# Side-chain choices in a nanobody against a cold shock domain protein

The target is a cold shock domain-containing protein from Enterobacteriaceae, possibly one domain of a longer chain. Its binding site combines β-strands bearing small and hydrophobic side chains with loops, one of them rich in charged residues.

Target sequence: MSYKMAGIVKNYNILSVKGLIIPPDSRKDDLLHISAVNPRQSELLIPGSSIEFCRINGNRGPVAANIYLF

Starting nanobody: EVQLVESGGGLVQPGRSLTLSCAASGFTFSIAIMGWYRQAPGKQRELVAAIKSFRTIRADSVKGRFTISRDNAKNSIYLQMNSLRPEDTALYYCAAVHFEKTSRRYWGQGTQVTVSS

The two are predicted to dock like this:
């Protein structure tokens, strides 16, 4: 099973469709990409939003998957 | 029962300082991301600062003036607000975000900060 985490959206750029998540642990910020977000929740991608996710280790650092904004 | 209890708000003149406190109970404090949010009349609630362990994130509009800190022994966070401006007038909320079997977000009741001559 993937480990779920709860963090906070740090930023999101609508033009690049990318952002960062403040994770609950001491690791680097997780990459947020719109492709991993349910389209019905895309308007909730603003700084300070609460975000549930799983971490995948990518070539350019950790990436968020299974995103749910709550 | 989860509780977040803010204190330290008030009416102050521009250029003065305030310290907000938030005492937390009813959840595992050490695993939570803690934060301060604010909401001015007619505006959306916005993140002011957040802290995990000892790493802090601050909004650009308050950089250099506000400092968040955390005391895990007292289950508390603080917001030191210096060089206050009228645009800092808002209801300030403590928040906690964590995962423990399920994702949880909690809000305090808020403490009013009013900066006026």
């Amino acid at each position: 099973m993937s480990y779920k985490m709860a963090g906070i959206v740090k930023n999101y750029n609508i033009l690049s469709v990318k952002g960062l998540i403040i994770p609950p642990d001491s690791r680097k910020d997780d990459l947020l990409h719109i492709s991993a977000v349910n389209p019905r929740q895309s308007e909730l991608l603003i700084p300070g939003s609460s975000i549930e996710f799983c971490r995948i280790n990518g070539n350019r650092g950790p990436v968020a998957a299974n995103i749910y904004l709550f | 029962e989860v509780q977040l209890v803010e204190s330290g708000g008030g009416l102050v003149q521009p250029g003065r300082s305030l310290t907000l406190s938030c005492a937390a109970s009813g959840f595992t404090f050490s695993i939570a991301i803690m934060g301060w949010y604010r909401q001015a009349p007619g505006k959306q609630r916005e993140l002011v600062a957040a802290i995990k362990s000892f790493r802090t994130i601050r909004a650009d509009s308050v950089k250099g003036r506000f400092t968040i800190s955390r005391d895990n022994a007292k289950n508390s966070i603080y917001l030191q607000m210096n060089s206050l401006r009228p645009e800092d007038t808002a209801l300030y909320y403590c928040a906690a975000v964590h995962f423990e079997k399920t994702s949880r977000r909690y809000w305090g009741q808020g403490t009013q900060v009013t900066v006026s001559s």

None of these nanobodies has been made or assayed, so all structures and outcomes are predictions. Numbering runs sequentially along each chain rather than by an antibody scheme. Every mutation is in the binder, and each variant is built on and compared with the baseline, the best design so far.

## Variant 1: I57→F

I57→F, in CDR2, is predicted to boost binding. Isoleucine touches only target I22, whereas phenylalanine also reaches target K10, whose hydrocarbon stem probably suits the broad ring. Nearby, binder R55 gains a hydrogen bond to the target backbone and binder K52 loses one. This variant becomes the baseline.

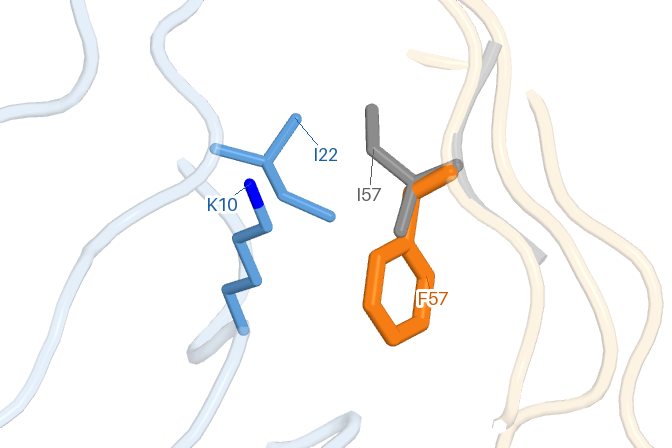
I57→F, with the old side chain gray, the new one orange, and target K10 and I22 blue. Dashes in these pictures mark polar contacts in a single prediction; only those that persist from model to model count as bonds in the text.

## Variant 2: R55→Q + R105→N

R55→Q + R105→N is expected to hurt greatly. In the baseline, R55 forms a salt bridge with target D29, while R105 in CDR3 hydrogen-bonds to target S50 and the F70 backbone. Shorter, neutral amides may be unable to replace these links, and the variant cannot be placed reliably on the target.

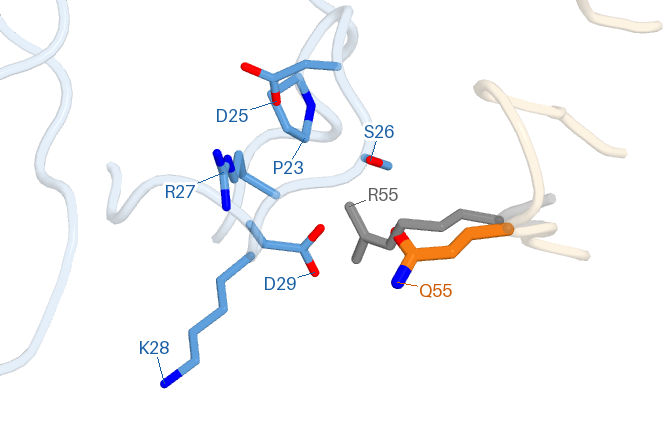
R55→Q beside target R27, K28 and D29.

## Variant 3: F57→W + R105→L

F57→W + R105→L is predicted to diminish binding sharply, leaving no dependable model of the complex. Tryptophan may be too bulky where F57 meets target K10 and I22, and leucine cannot make arginine's side-chain hydrogen bonds. Either could be responsible.

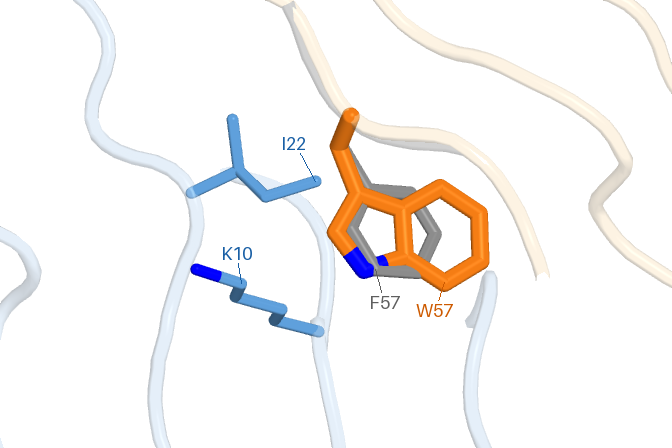
F57→W overlaid on the baseline pose, near target K10 and I22.

## Variant 4: I33→E + R105→L

I33→E + R105→L is predicted to be very harmful, and no convincing binding mode emerges. I33 in CDR1 rests on target G7, I8, I22 and P24, a nonpolar patch where burying a carboxylate should be costly. Losing R105 may also contribute.

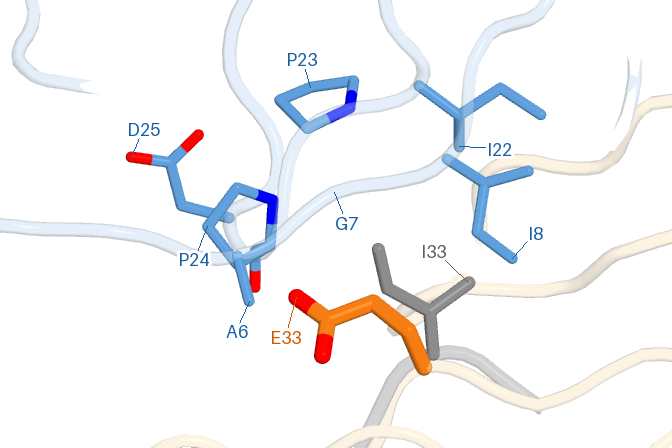
I33→E overlaid on the baseline pose, facing target I8, I22 and P24.

## Variant 5: F99→Y

F99→Y, in CDR3, is predicted to be harmless. Both rings lie against target K4, M5 and A6, suggesting that the hydroxyl is tolerated but adds little. The baseline keeps F99.

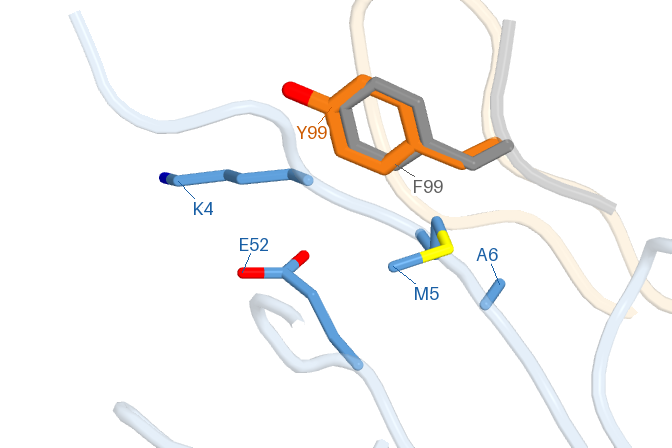
F99→Y against target K4, M5 and A6.

## Variant 6: I33→L

On its own, I33→L is expected to hurt severely, and the binder's placement becomes uncertain. Leucine matches isoleucine in size but branches one carbon farther from the backbone. The patch around target I8 and I22 therefore seems to select for shape as well as hydrophobicity.

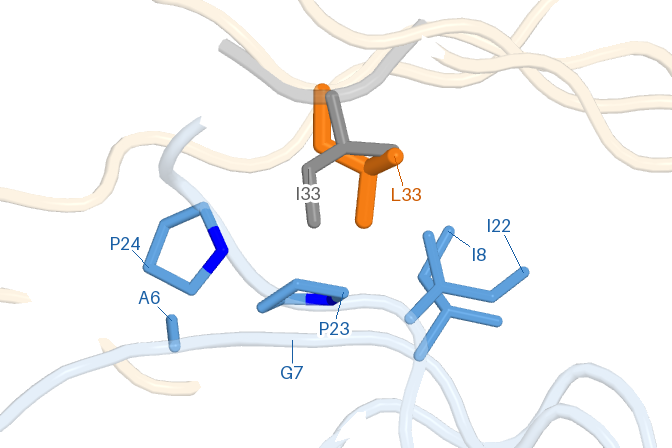
I33→L overlaid on the baseline pose, near target I8, I22 and P24.

## Variant 7: H98→T + S103→P

The CDR3 pair H98→T + S103→P is predicted to diminish binding. Position 98 only grazes target A6 either way. Proline stays against target E52 and F70 but lacks serine's hydrogen bond to E52. Binder R105 also loses its hold on target F70, perhaps because proline constrains the loop.

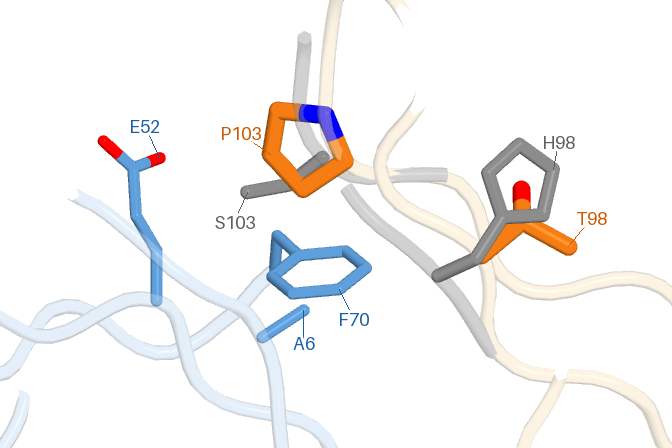
H98→T + S103→P with target A6, E52 and F70.

## Variant 8: R55→K + R104→E

R55→K + R104→E is predicted to be highly harmful, with no reliable bound arrangement. Lysine keeps the charge but may not span target D29 and the R27 backbone as arginine does. R104 in CDR3 merely brushes target F70, though reversing its charge could matter near target E52.

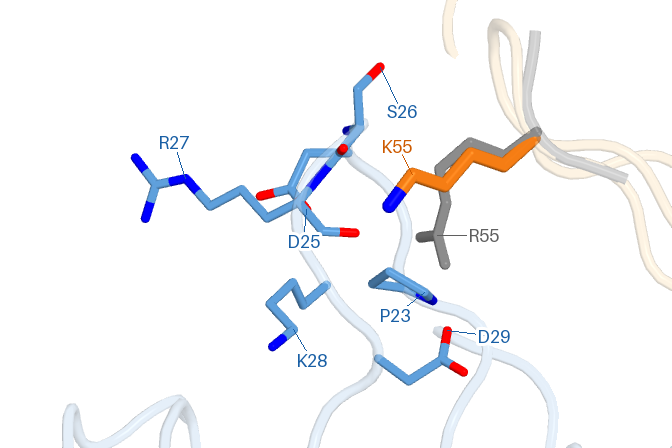
R55→K overlaid on the baseline pose, beside target R27 and D29.

## Variant 9: K52→R + R58→D

K52→R + R58→D, both in CDR2, is predicted to boost binding greatly. K52 contacts only target P24. R52 lies along target I22 through D25, hydrogen-bonds to the P23 and R27 backbones, and takes over the D29 salt bridge from binder R55. Position 58 makes no lasting contact either way, so arginine's branched set of donors is the likelier cause, though it is not isolated. Both mutations enter the baseline.

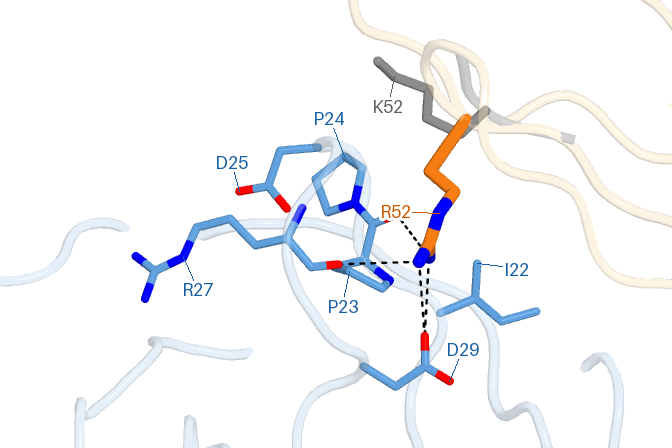
K52→R among target P23, P24, R27 and D29.

## Variant 10: F99→I + R104→T

F99→I + R104→T is expected to hurt badly, leaving the complex poorly defined. Isoleucine may not cover target K4, M5 and A6 as a flat ring does. Binder R104 hardly meets the target, but its replacement could play a part.

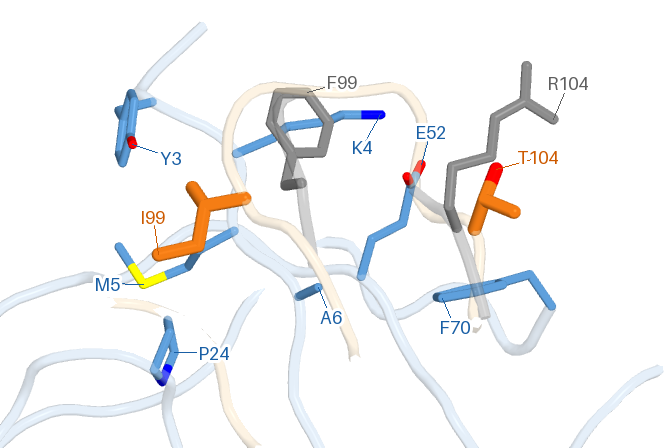
F99→I + R104→T near target K4, M5, A6 and F70.

## Variant 11: S53→L + S103→G

With S53→L + S103→G, binding is predicted to diminish steeply, and no trustworthy pose remains. Glycine removes the hydroxyl that bonds to target E52 and may loosen CDR3. In CDR2, leucine could crowd target P24 and S26, which S53 only skims.

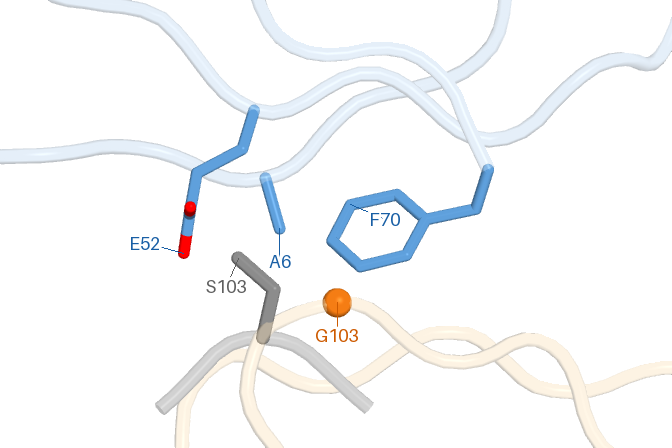
S103→G beside target A6, E52 and F70.

## Variant 12: V97→I + H98→V

V97→I + H98→V is expected neither to help nor to hurt. In CDR3, I97 keeps valine's contacts with target A6 and I8 and adds G7, while position 98 stays peripheral. Binder I33 loses contact with target I22, possibly offsetting the gain. Neither mutation is kept.

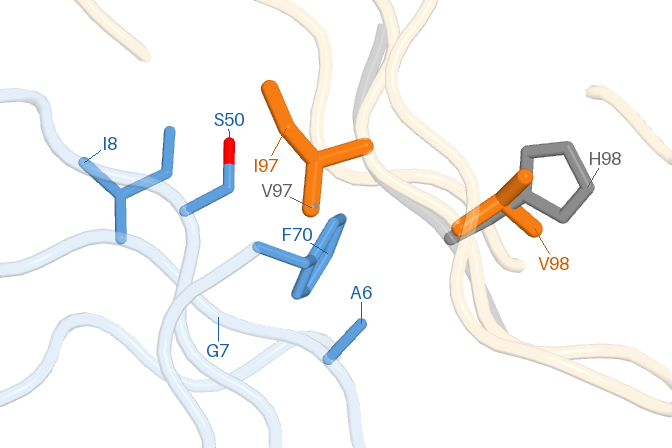
V97→I + H98→V over target A6, G7 and I8.

## Variant 13: S53→N + R105→K

S53→N + R105→K is predicted to be harmful. N53 gains a hydrogen bond to target S26, while K105 exchanges arginine's bond to target S50 for one to the G48 backbone. The S50 bond may matter, but the contacts do not clearly explain the decline.

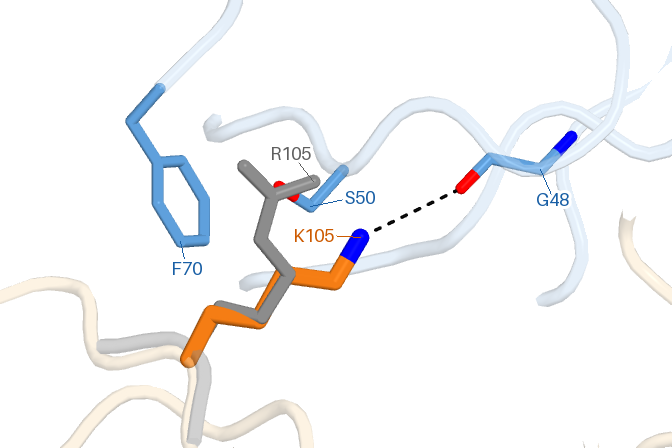
R105→K with target G48, S50 and F70.

## Variant 14: R55→N + F99→W

R55→N + F99→W is expected to hurt greatly. Position 55 shifts its backbone hydrogen bond from target S26 to R27, and W99 meets the same target residues as F99. These contacts do not account for so large an effect; lost charge or added bulk might.

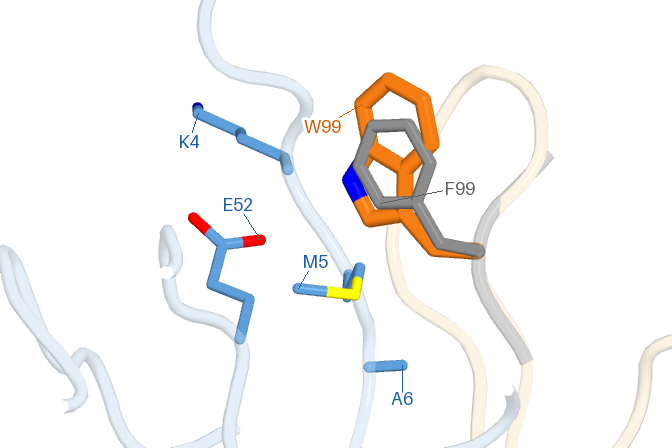
F99→W against target K4, M5 and A6.

## Variant 15: H98→W

H98→W is predicted to leave binding about the same. Like histidine, the larger ring scarcely reaches target A6, suggesting that it points away from the interface. H98 stays.

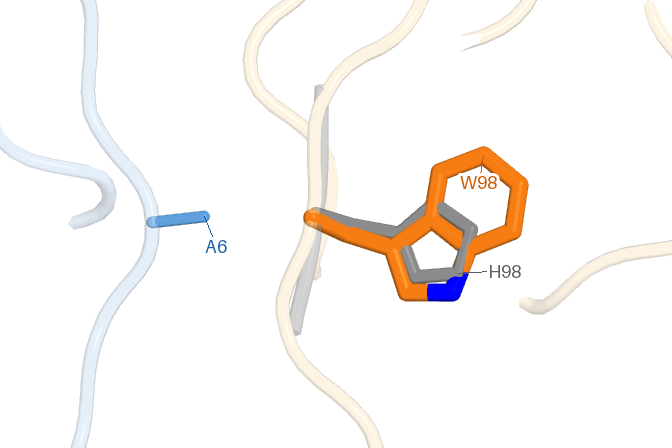
H98→W near target A6.

## Variant 16: I33→V + R52→N

I33→V + R52→N is expected to help. Valine keeps isoleucine's β-branch and its contacts with target I8, I22, P23 and P24, giving up G7. N52 forfeits the salt bridge but hydrogen-bonds to the backbone of target P23 and S26. Binder F54 now settles against target D25, S26 and R27, perhaps because the smaller asparagine makes room. Neither mutation can be credited alone, and both join the baseline.

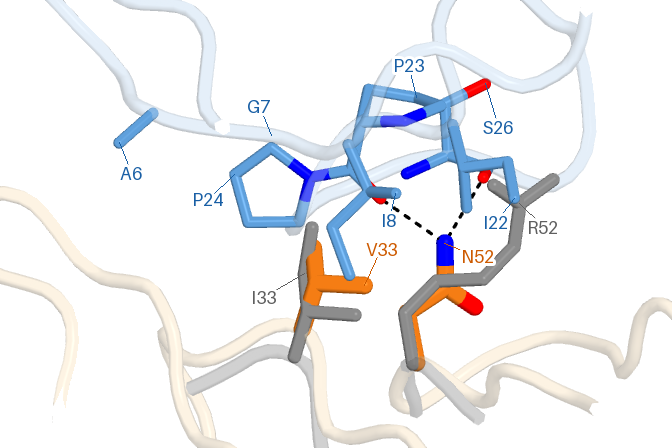
I33→V + R52→N with target I8, I22, P23, P24 and S26.

## Variant 17: R104→K

R104→K is predicted to be harmless. Both side chains are positive and only brush target F70, so little changes. The baseline retains R104.

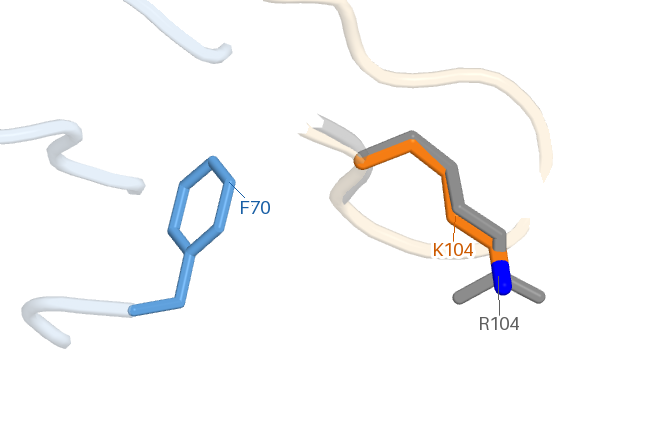
R104→K near target F70.

## Variant 18: S103→I

S103→I is predicted to diminish binding. Isoleucine adds contact with target A6 but cannot hydrogen-bond to target E52, and binder V97 and F99 lose some packing. Together with the proline and glycine variants, this suggests a preference for a small hydrogen-bond donor.

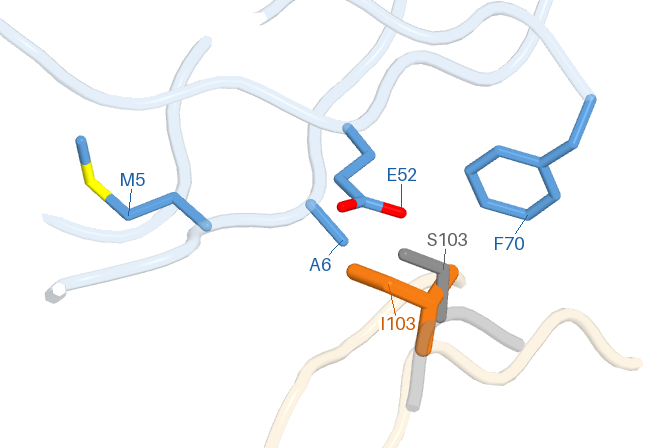
S103→I beside target A6, E52 and F70.

## The best design

Variant 16 is the best overall and is predicted to bind far better than the starting nanobody. Relative to that start, it carries I33→V + K52→N + I57→F + R58→D, and its interface is modelled with confidence.

Final nanobody: EVQLVESGGGLVQPGRSLTLSCAASGFTFSIAVMGWYRQAPGKQRELVAAINSFRTFDADSVKGRFTISRDNAKNSIYLQMNSLRPEDTALYYCAAVHFEKTSRRYWGQGTQVTVSS

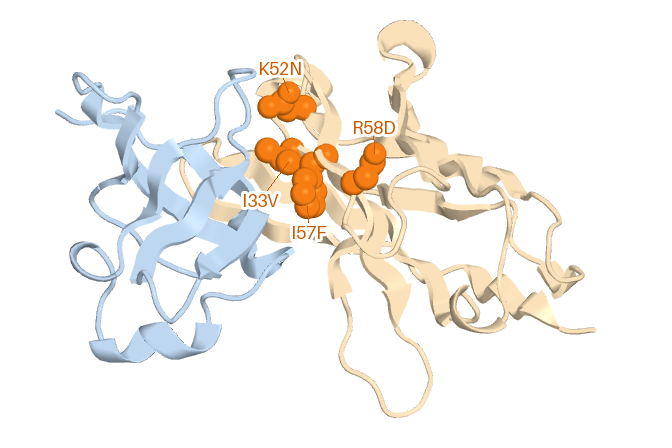
The final complex, with the target pale blue, the binder pale orange, and side chains that differ from the start as orange spheres.

## What this target wants from a binder

On the nonpolar surfaces, the predictions favor closely fitted shapes: a β-branched valine or isoleucine at binder position 33 against target I8 and I22, phenylalanine at 57 over target K10 and I22, and phenylalanine or tyrosine at 99 along target K4 and M5. Valine or isoleucine at 97 covers target A6 and I8, while framework Y37 and L47 meet target G48.

At the charged loop, the favored arrangement has binder N52 bonding to the backbone, F54 lying alongside, and R55 pairing with target D29. In CDR3, the predictions favor serine at 103 for target E52 and arginine at 105 for target S50. Position 98 is tolerant, and 104 accepts lysine.

The clearest changes to avoid are leucine at 33 and isoleucine at 103, each predicted to hurt alone. Every variant replacing binder R55 or R105 is also expected to hurt, although each carries a second mutation that may share the blame.